Binder design against Euplotes crassus ferroxidase

The target is ferroxidase from Euplotes crassus: MLANKRLLLKTLSARSAFFFCSIPSDKDLPMSKYHEISDHFLESLCEQFEAIDQSEIDDVILSQGVLRIDLADEKSTYIINKQSPNKQIWLSSPMSGPYRFDLDLESNKWVGKGEDCILDLLSKELSEWTGEEVQFVYENDLL

The starting minibinder is: MRLRAFQQRWRPAPGIYALLLLIIPEDDPIEPYEMVVEWPSGTVDRATIDPEENLNALFVVDEDGEATARLLDEDGNLIDETTIEVEAA

Predicted complex (target, then binder):
């Protein structure tokens, strides 16, 4: 059996968007600011998931820069985590796969390839899952 | 530096569960080099890490039982290890 035959992420990441984001965040965003903004983002998102009807969400856990959301379906789990070396947020969606997002300093949104925003993606997927409108919003408390 | 493991249902490919490994990047301690999964059968899968590109990896789960995930540095020293019960679809 050859090495890496079971490895999904590198195959998907090579095809998806890692390499072609034209918005570098590393020079214009100090690391301490990245941590501040990304931590507040994950804290806000955690609270928004906790507000969803508990019949749809089994658990929401934020620890050490990793936000885990267990849907009320066996092993349908979202993982959203900080990627500090690149000053990014990574999403592992059980519905659509992995994504990387950069902070766009003009809009203050976490955007990926094709300028999709993480919250628009999550809002769409959670609305489809629950059958009701779910809208995640950015918190703009930090300058 | 900590290694975390989660099993997810992988809806883009129905009938597949994935093992997600991720590195929690708190401070800039040791440079990780490789993730290693030892499956219940004793089969081993590996993924090389570029910290500027990949802090996470997804592996197909096709066995039942306890898998062991390890994070290694470039000299092969163990940085962290965790176990997780896996279940094939």
């Amino acid at each position: 059996m050859l090495a890496n035959k079971r490895l999904l992420l590198k195959t998907l990441s090579a095809r998806s968007a890692f390499f072609f984001c034209s918005i570098p965040s590393d020079k214009d965003l100090p690391m301490s600011k990245y941590h501040e903004i990304s931590d507040h983002f994950l804290e806000s998102l955690c609270e928004q998931f906790e507000a969803i009807d508990q019949s749809e969400i089994d658990d929401v856990i934020l620890s050490q820069g990793v936000l885990r959301i267990d849907l009320a379906d066996e092993k349908s789990t979202y993982i959203i985590n900080k990627q500090s070396p690149n000053k990014q947020i990574w999403l592992s969606s059980p519905m659509s796969g992995p994504y990387r997002f950069d902070l766009d300093l003009e809009s203050n949104k976490w955007v990926g390839k094709g300028e999709d925003c993480i919250l628009d993606l999550l809002s769409k997927e959670l609305s489809e899952w629950t059958g009701e409108e779910v809208q995640f919003v950015y918190e703009n408390d930090l300058l | 530096m900590r290694l975390r493991a989660f099993q997810q249902r992988w809806r883009p490919a129905p009938g597949i569960y994935a093992l997600l490994l991720l590195i929690i990047p708190e401070d800039d301690p040791i440079e990780p080099y490789e993730m290693v999964v030892e499956w219940p059968s004793g089969t081993v899968d590996r993924a090389t890490i570029d910290p500027e590109e990949n802090l996470n990896a997804l592996f197909v789960v096709d066995e039942d039982g306890e898998a062991t995930a390890r994070l290694l540095d470039e000299d092969g020293n163990l940085i962290d290890e965790t176990t997780i019960e896996v279940e094939a679809a």

All structures and binding changes here are predictions, computed for each variant rather than measured.

The first step makes two swaps in the binder, R9Y and N56I, and the predicted outcome against the starting design is a large loss. Arg9, on the first strand, forms a salt bridge with target Asp73, while Asn56, on the fifth, hydrogen-bonds to target Asn81 and rests against target Trp90. Neither replacement can reproduce that polar chemistry, but the variant has no reliable placement, so either could be responsible.

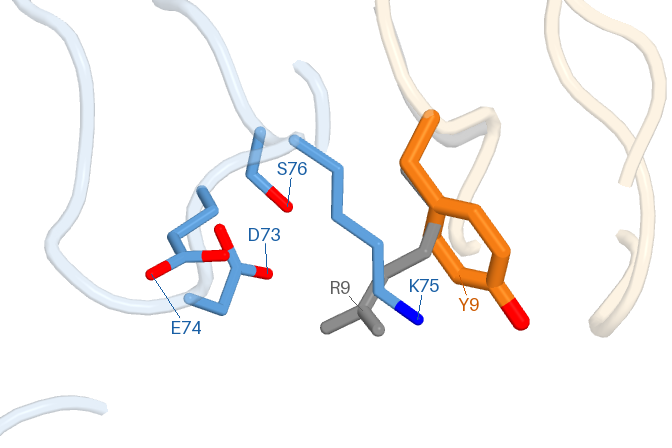
R9Y near target Asp73, Lys75 and Ser76, with the old side chain gray, the new one orange and target residues blue. Each close-up shows one of several predicted models, with close polar atoms joined by dashes; the text follows the consensus of the predictions, so the two can differ.

With Y17K and N56V, the predicted affinity comes out far behind. The binder's Tyr17 lies against target Lys75, so a lysine could bring like charges together, and valine removes the amide of binder Asn56. Both explanations are inferences, since the model cannot dock this variant convincingly.

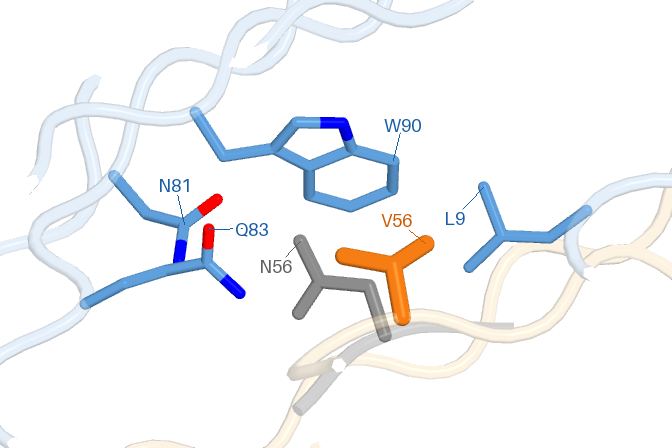
N56V laid onto the earlier design's pose, near target Asn81, Gln83 and Trp90.

With A13E and A18I, the binder's modelled hold tightens. Loop position 13 makes no lasting contact before or after. On the second strand, Ala18 grazes target Leu8, and isoleucine also brushes target Ser92. Isoleucine favors strand conformations, which may help, but the contacts explain little. This becomes the working design.

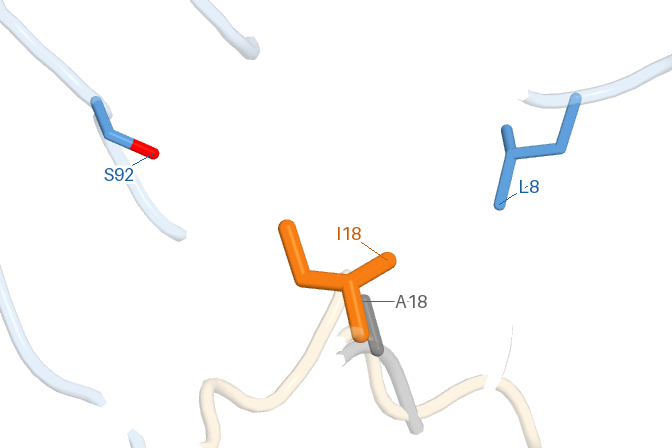
A18I beside target Leu8 and Ser92.

For R4K and Q7D, the predicted outcome against the working design is a wash. On the binder's first strand, Lys4 settles against target Gln64 and Val66, closer than arginine did, while Asp7 gives up the glutamine's contact with target Lys75. The binder shifts, trading some backbone hydrogen bonds for packing elsewhere. Neither swap is kept.

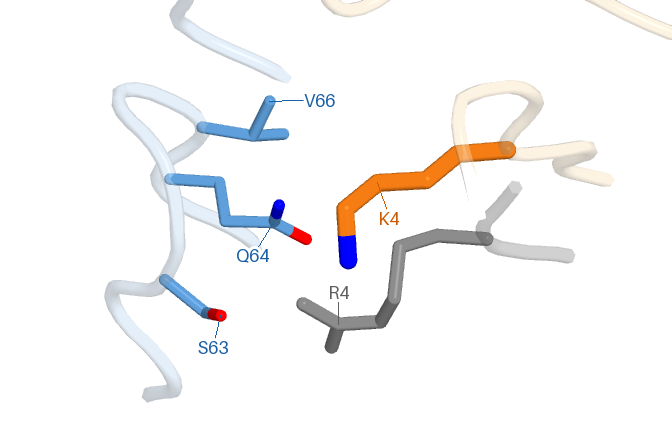
R4K with target Ser63, Gln64 and Val66.

The R9D and L55F variant comes out far behind in predicted affinity. Aspartate puts a negative charge where the binder's Arg9 paired with target Asp73, and phenylalanine adds bulk where loop residue Leu55 fits against target Gln83 and Pro85. Repulsion and crowding are both plausible, but there is no dependable complex to inspect.

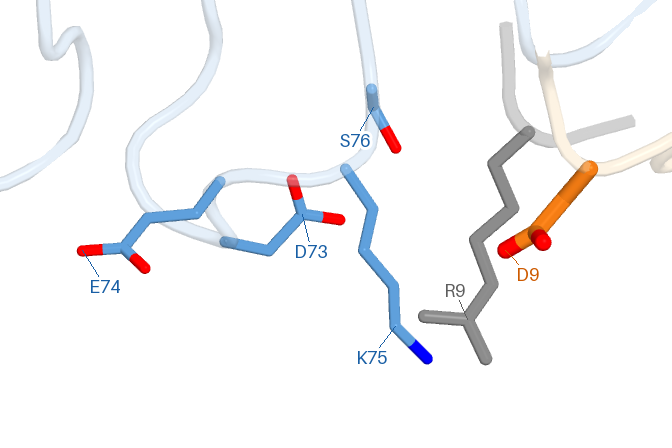
R9D with target Asp73, Glu74, Lys75 and Ser76.

With W10Y and I24V, the computed hold is essentially unchanged. The binder's Trp10 covers target Leu12, Gly97 and Pro98; tyrosine keeps Gly97, reaches Leu9, Ser93 and Pro94, and hydrogen-bonds to Ser92. The shorter Val24 loses touch with target Gln64 and Val66. Gains and losses may cancel, and the working design stands.

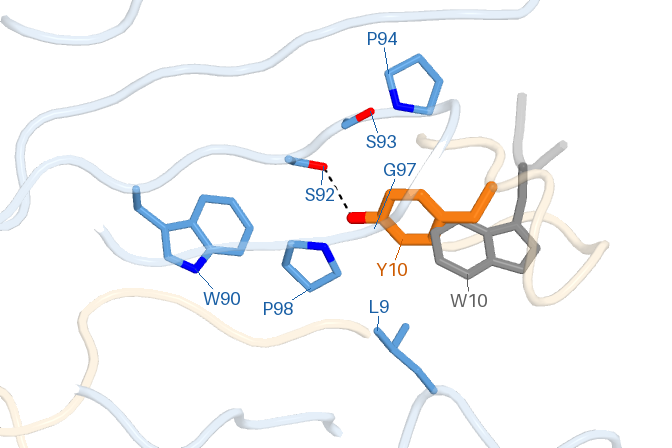
W10Y among target Leu9, Ser92, Ser93, Pro94, Gly97 and Pro98.

The predicted outcome for Q8D and R9D is a heavy loss, with no credible bound arrangement. The binder's Gln8 hydrogen-bonds to the backbone of target Thr77 and to both backbone and side chain of Ser92. Aspartate is shorter and has no side-chain donor, and this pair also replaces the arginine facing target Asp73 with an acid.

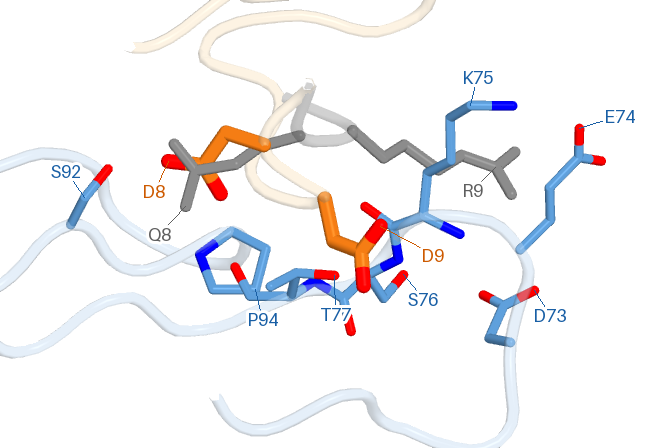
Q8D and R9D laid onto the earlier design's pose, near target Asp73, Lys75, Thr77 and Ser92.

The Q7L variant comes out ahead in predicted affinity. Like the glutamine, binder Leu7 leans on target Lys75, and its nonpolar side chain may better suit the lysine's hydrocarbon stem. Nearby, binder Gln8 and Trp10 pick up contacts with target Pro94 and Ser96, respectively. This swap earns the credit alone and joins the working design.

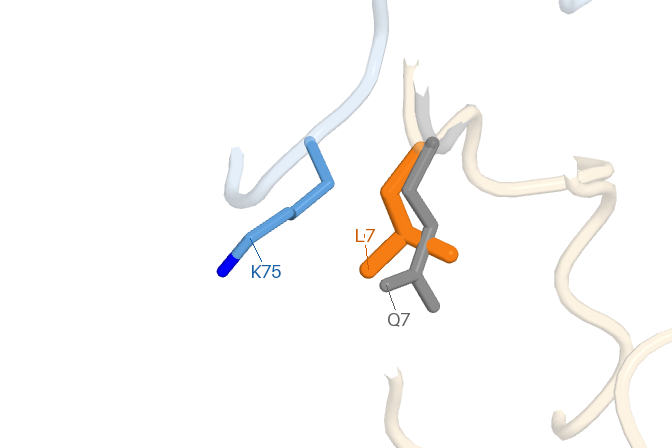
Q7L beside target Lys75.

With D62N, the modelled hold stays about the same. The binder's loop aspartate only skims target Leu2 and Lys5, while asparagine rests against Lys5. The charge seems to matter little in this arrangement, and the swap is not adopted.

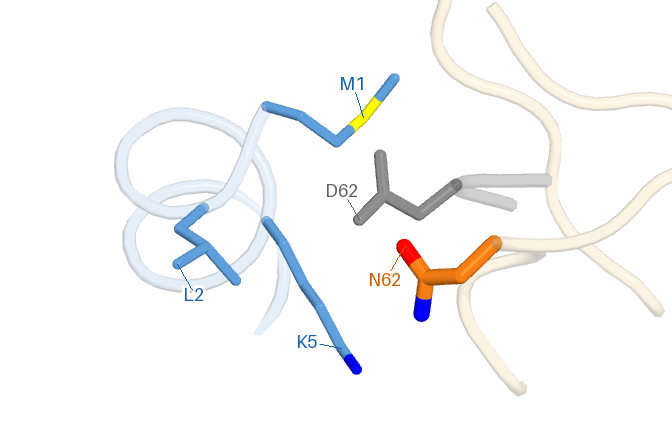
D62N near target Met1, Leu2 and Lys5.

For Q8D and D62W, the predicted outcome is a large loss, and the binder finds no convincing seat. Losing Gln8's hydrogen bonds to target Thr77 and Ser92 is the likelier cause, since both Q8D variants fare badly. Still, a bulky tryptophan beside target Lys5 could contribute.

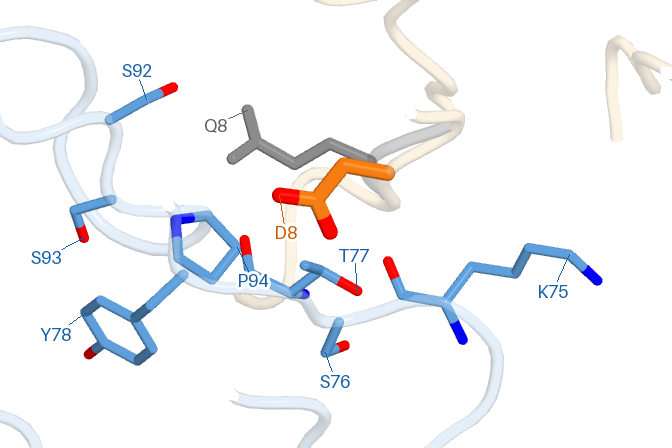
Q8D laid onto the earlier design's pose, near target Thr77, Ser92 and Pro94.

The I16A and E52P variant comes out ahead in computed affinity. Binder position 16 gives up only a faint contact with target Leu8. Pro52 keeps the glutamate's backbone hydrogen bond to target Asn86 and adds packing against Phe18, Pro85 and Asn86. A rigid, nonpolar ring plausibly suits this loop, though its effect is not isolated. Both swaps carry forward.

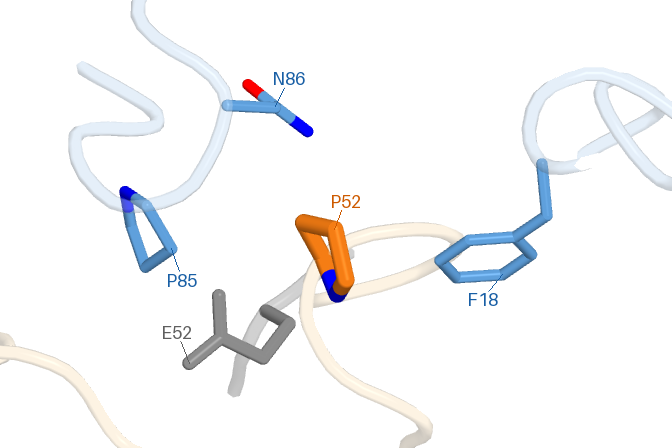
E52P with target Phe18, Pro85 and Asn86.

With N56D and E87L, the predicted hold is much as before, although the binder moves. Its Asp56 stays on target Trp90, exchanging a hydrogen bond to Gln83 for a salt bridge with Arg100. Its Leu87 replaces a salt bridge to target Lys75 with packing. Set beside the isoleucine and valine variants, this suggests position 56 prefers a small polar group. Neither swap is retained.

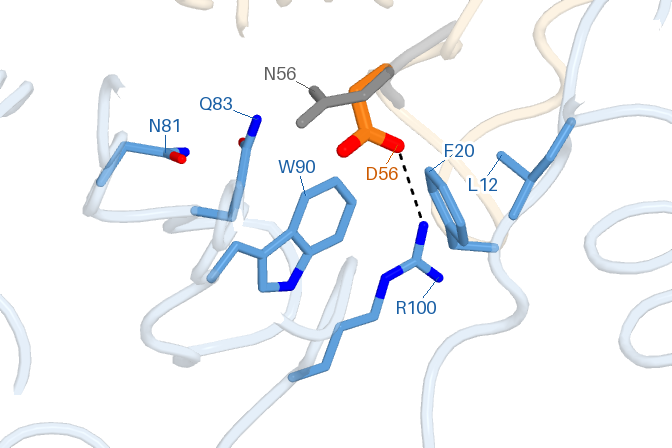
N56D among target Asn81, Gln83, Trp90 and Arg100.

The predicted outcome for A16R and L58N is a loss. Binder Arg16 brings positive charge close to target Lys5. On the binder's fifth strand, Leu58 sits against target Pro98, whereas the polar asparagine scarcely reaches Pro98 or Leu9. Repulsion and poorer nonpolar packing may each play a part, and both swaps are dropped.

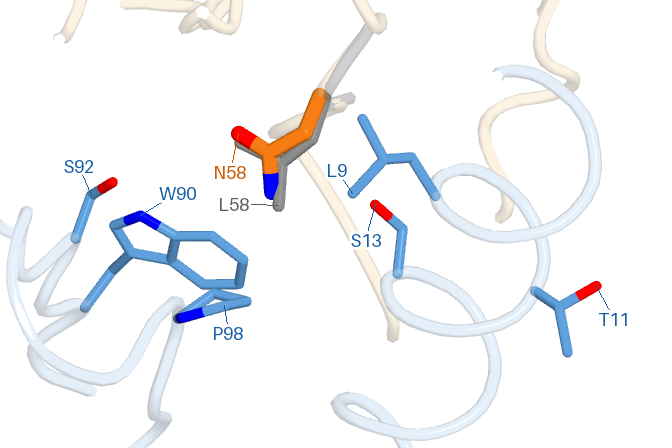
L58N near target Leu9, Trp90 and Pro98.

The R11L and E53D variant comes out even in predicted affinity. Binder Leu11 keeps the backbone hydrogen bond to target Pro94 but loses the arginine's salt bridge to Asp73, hydrogen bond to Ser76 and packing on Met95. Binder Asp53 loses the glutamate's contacts with target Arg15 and Arg100, only grazing the surface. The binder repositions, and the contacts do not explain why so little is lost. The working design stays.

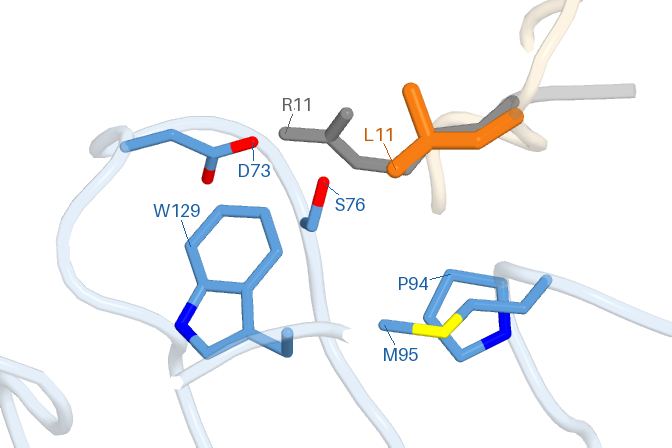
R11L with target Asp73, Ser76, Pro94 and Met95.

With L58V, the modelled hold hardly changes. The shorter binder side chain leaves target Pro98 and lightly touches Leu12 and Trp90. The binder shifts and its Arg11 settles against target Pro94, perhaps compensating. Leucine is kept.

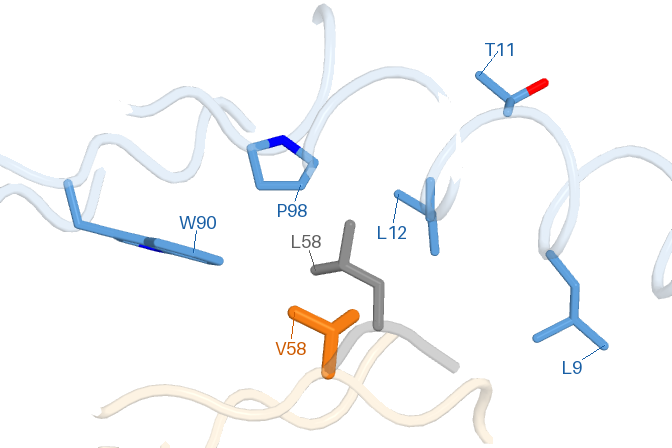
L58V near target Leu12, Trp90 and Pro98.

For P25D and A89P, the predicted outcome is a gain. Binder Pro25 barely reaches target Ser84, and neither new residue makes a persistent contact. The binder resettles, with Trp10 leaving target Pro98 for Leu12 and Ser96, and Arg11 meeting target Pro94. Any benefit is presumably indirect. Both swaps enter the working design.

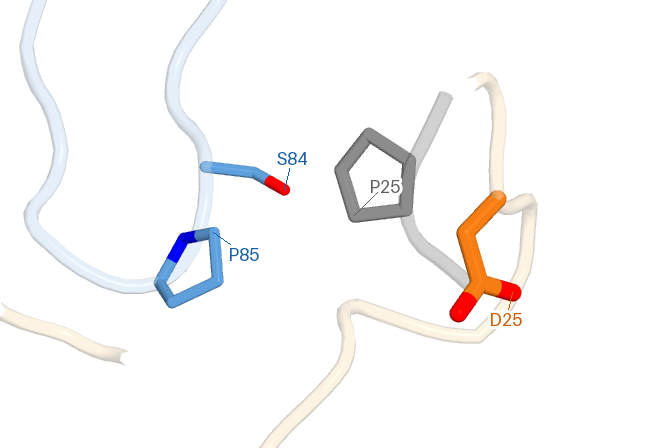
P25D near target Ser84 and Pro85.

The variant combining L58V and D62N comes out behind in predicted affinity. The binder's Asp62 now has a salt bridge with target Lys5, which asparagine forfeits. Its Val58 leaves target Leu12 and Pro98 for Phe20, Trp90 and a backbone bond with Phe18 as the complex rearranges. Each swap was neutral alone in an earlier design, so the combination or the changed setting may be responsible. Neither is kept.

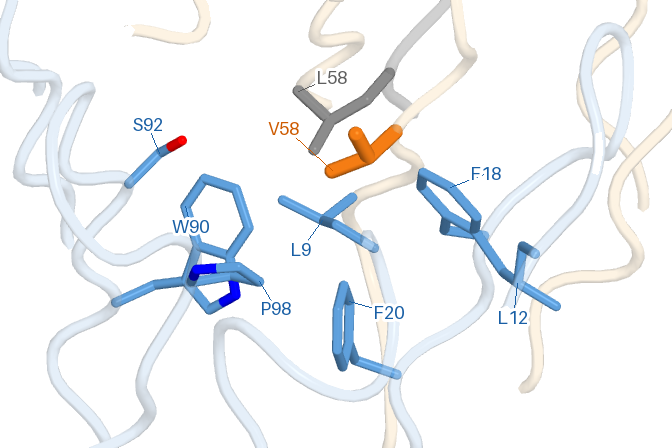
L58V among target Leu12, Phe18, Phe20, Trp90 and Pro98.

With V60A and E87D, the computed hold loosens. The binder's Val60 nestles against Lys5, Leu8 and Leu9 of a target helix, where alanine only skims Lys5. The shorter Asp87 no longer pairs with target Lys75. The binder also shifts, breaking Arg9's bonds to target Asp73 and Lys75. Either shortening could contribute, and the working design is unchanged.

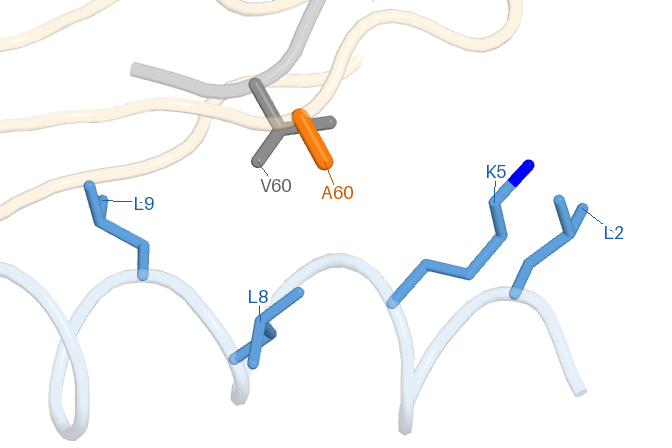
V60A beside target Lys5, Leu8 and Leu9.

The predicted outcome for I30T, D62N and E74A is a gain. Binder positions 30 and 74 make no regular contact before or after, and Asn62 trades the salt bridge with target Lys5 for packing against it. Binder Asp28 gains contacts with target Ser84 and Pro85, perhaps through a change in the loop it shares with Thr30. Given its mixed history, D62N cannot take the credit. All three swaps carry forward.

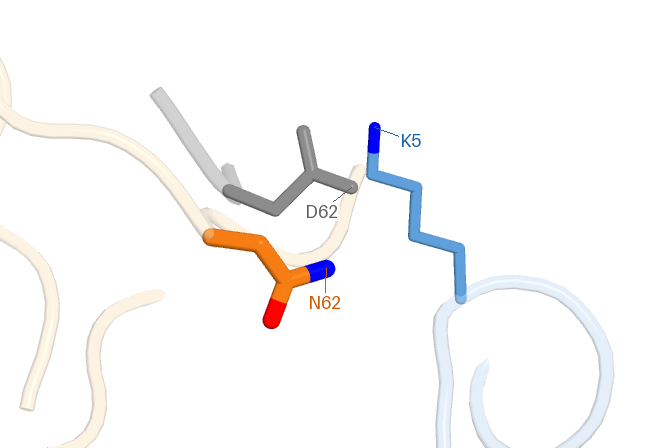
D62N beside target Lys5.

That design is the best overall, with a confidently modelled interface and predicted binding far better than the start. It carries Q7L, A13E, I16A, A18I, P25D, I30T, E52P, D62N, E74A and A89P.

Its sequence is: MRLRAFLQRWRPEPGAYILLLLIIDEDDPTEPYEMVVEWPSGTVDRATIDPPENLNALFVVNEDGEATARLLDADGNLIDETTIEVEAP

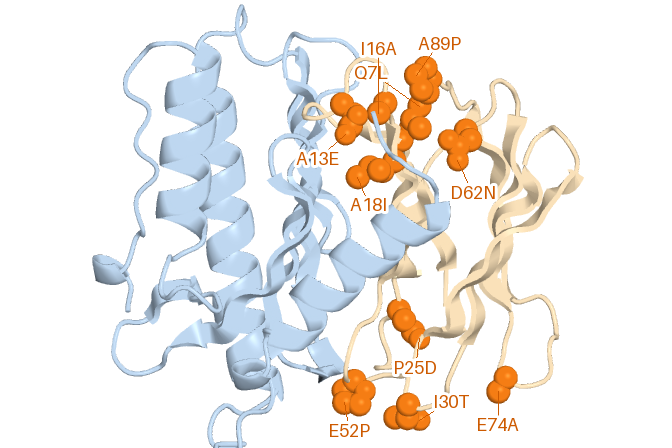
The final complex, with the target pale blue, the binder pale orange and side chains that differ from the start as orange spheres.

The predictions favor a binder that keeps a polar core on its first strand: Gln8 hydrogen-bonding to target Thr77 and Ser92, and Arg9 pairing with target Asp73 and the backbone of Lys75. Every variant altering either falls far behind, though always with a second swap. Binder position 56 appears to want asparagine or aspartate beside target Trp90 and its polar neighbors. Binder Arg11 also reaches target Asp73, but its side chain seems more dispensable.

Around that core, the predictions favor nonpolar packing from the binder: leucine at 7 against target Lys75, an aromatic ring at 10 near target Gly97, proline at 52 against target Pro85 and Asn86, leucine at 58 against target Leu12, Trp90 and Pro98, and valine at 60 on the target's N-terminal helix. Judging from paired swaps, they disfavor acids at binder positions 8 and 9, branched nonpolar residues at 56, a polar residue at 58, a smaller one at 60, and positive charge at 16 or 17, near the target's Lys5 and Lys75.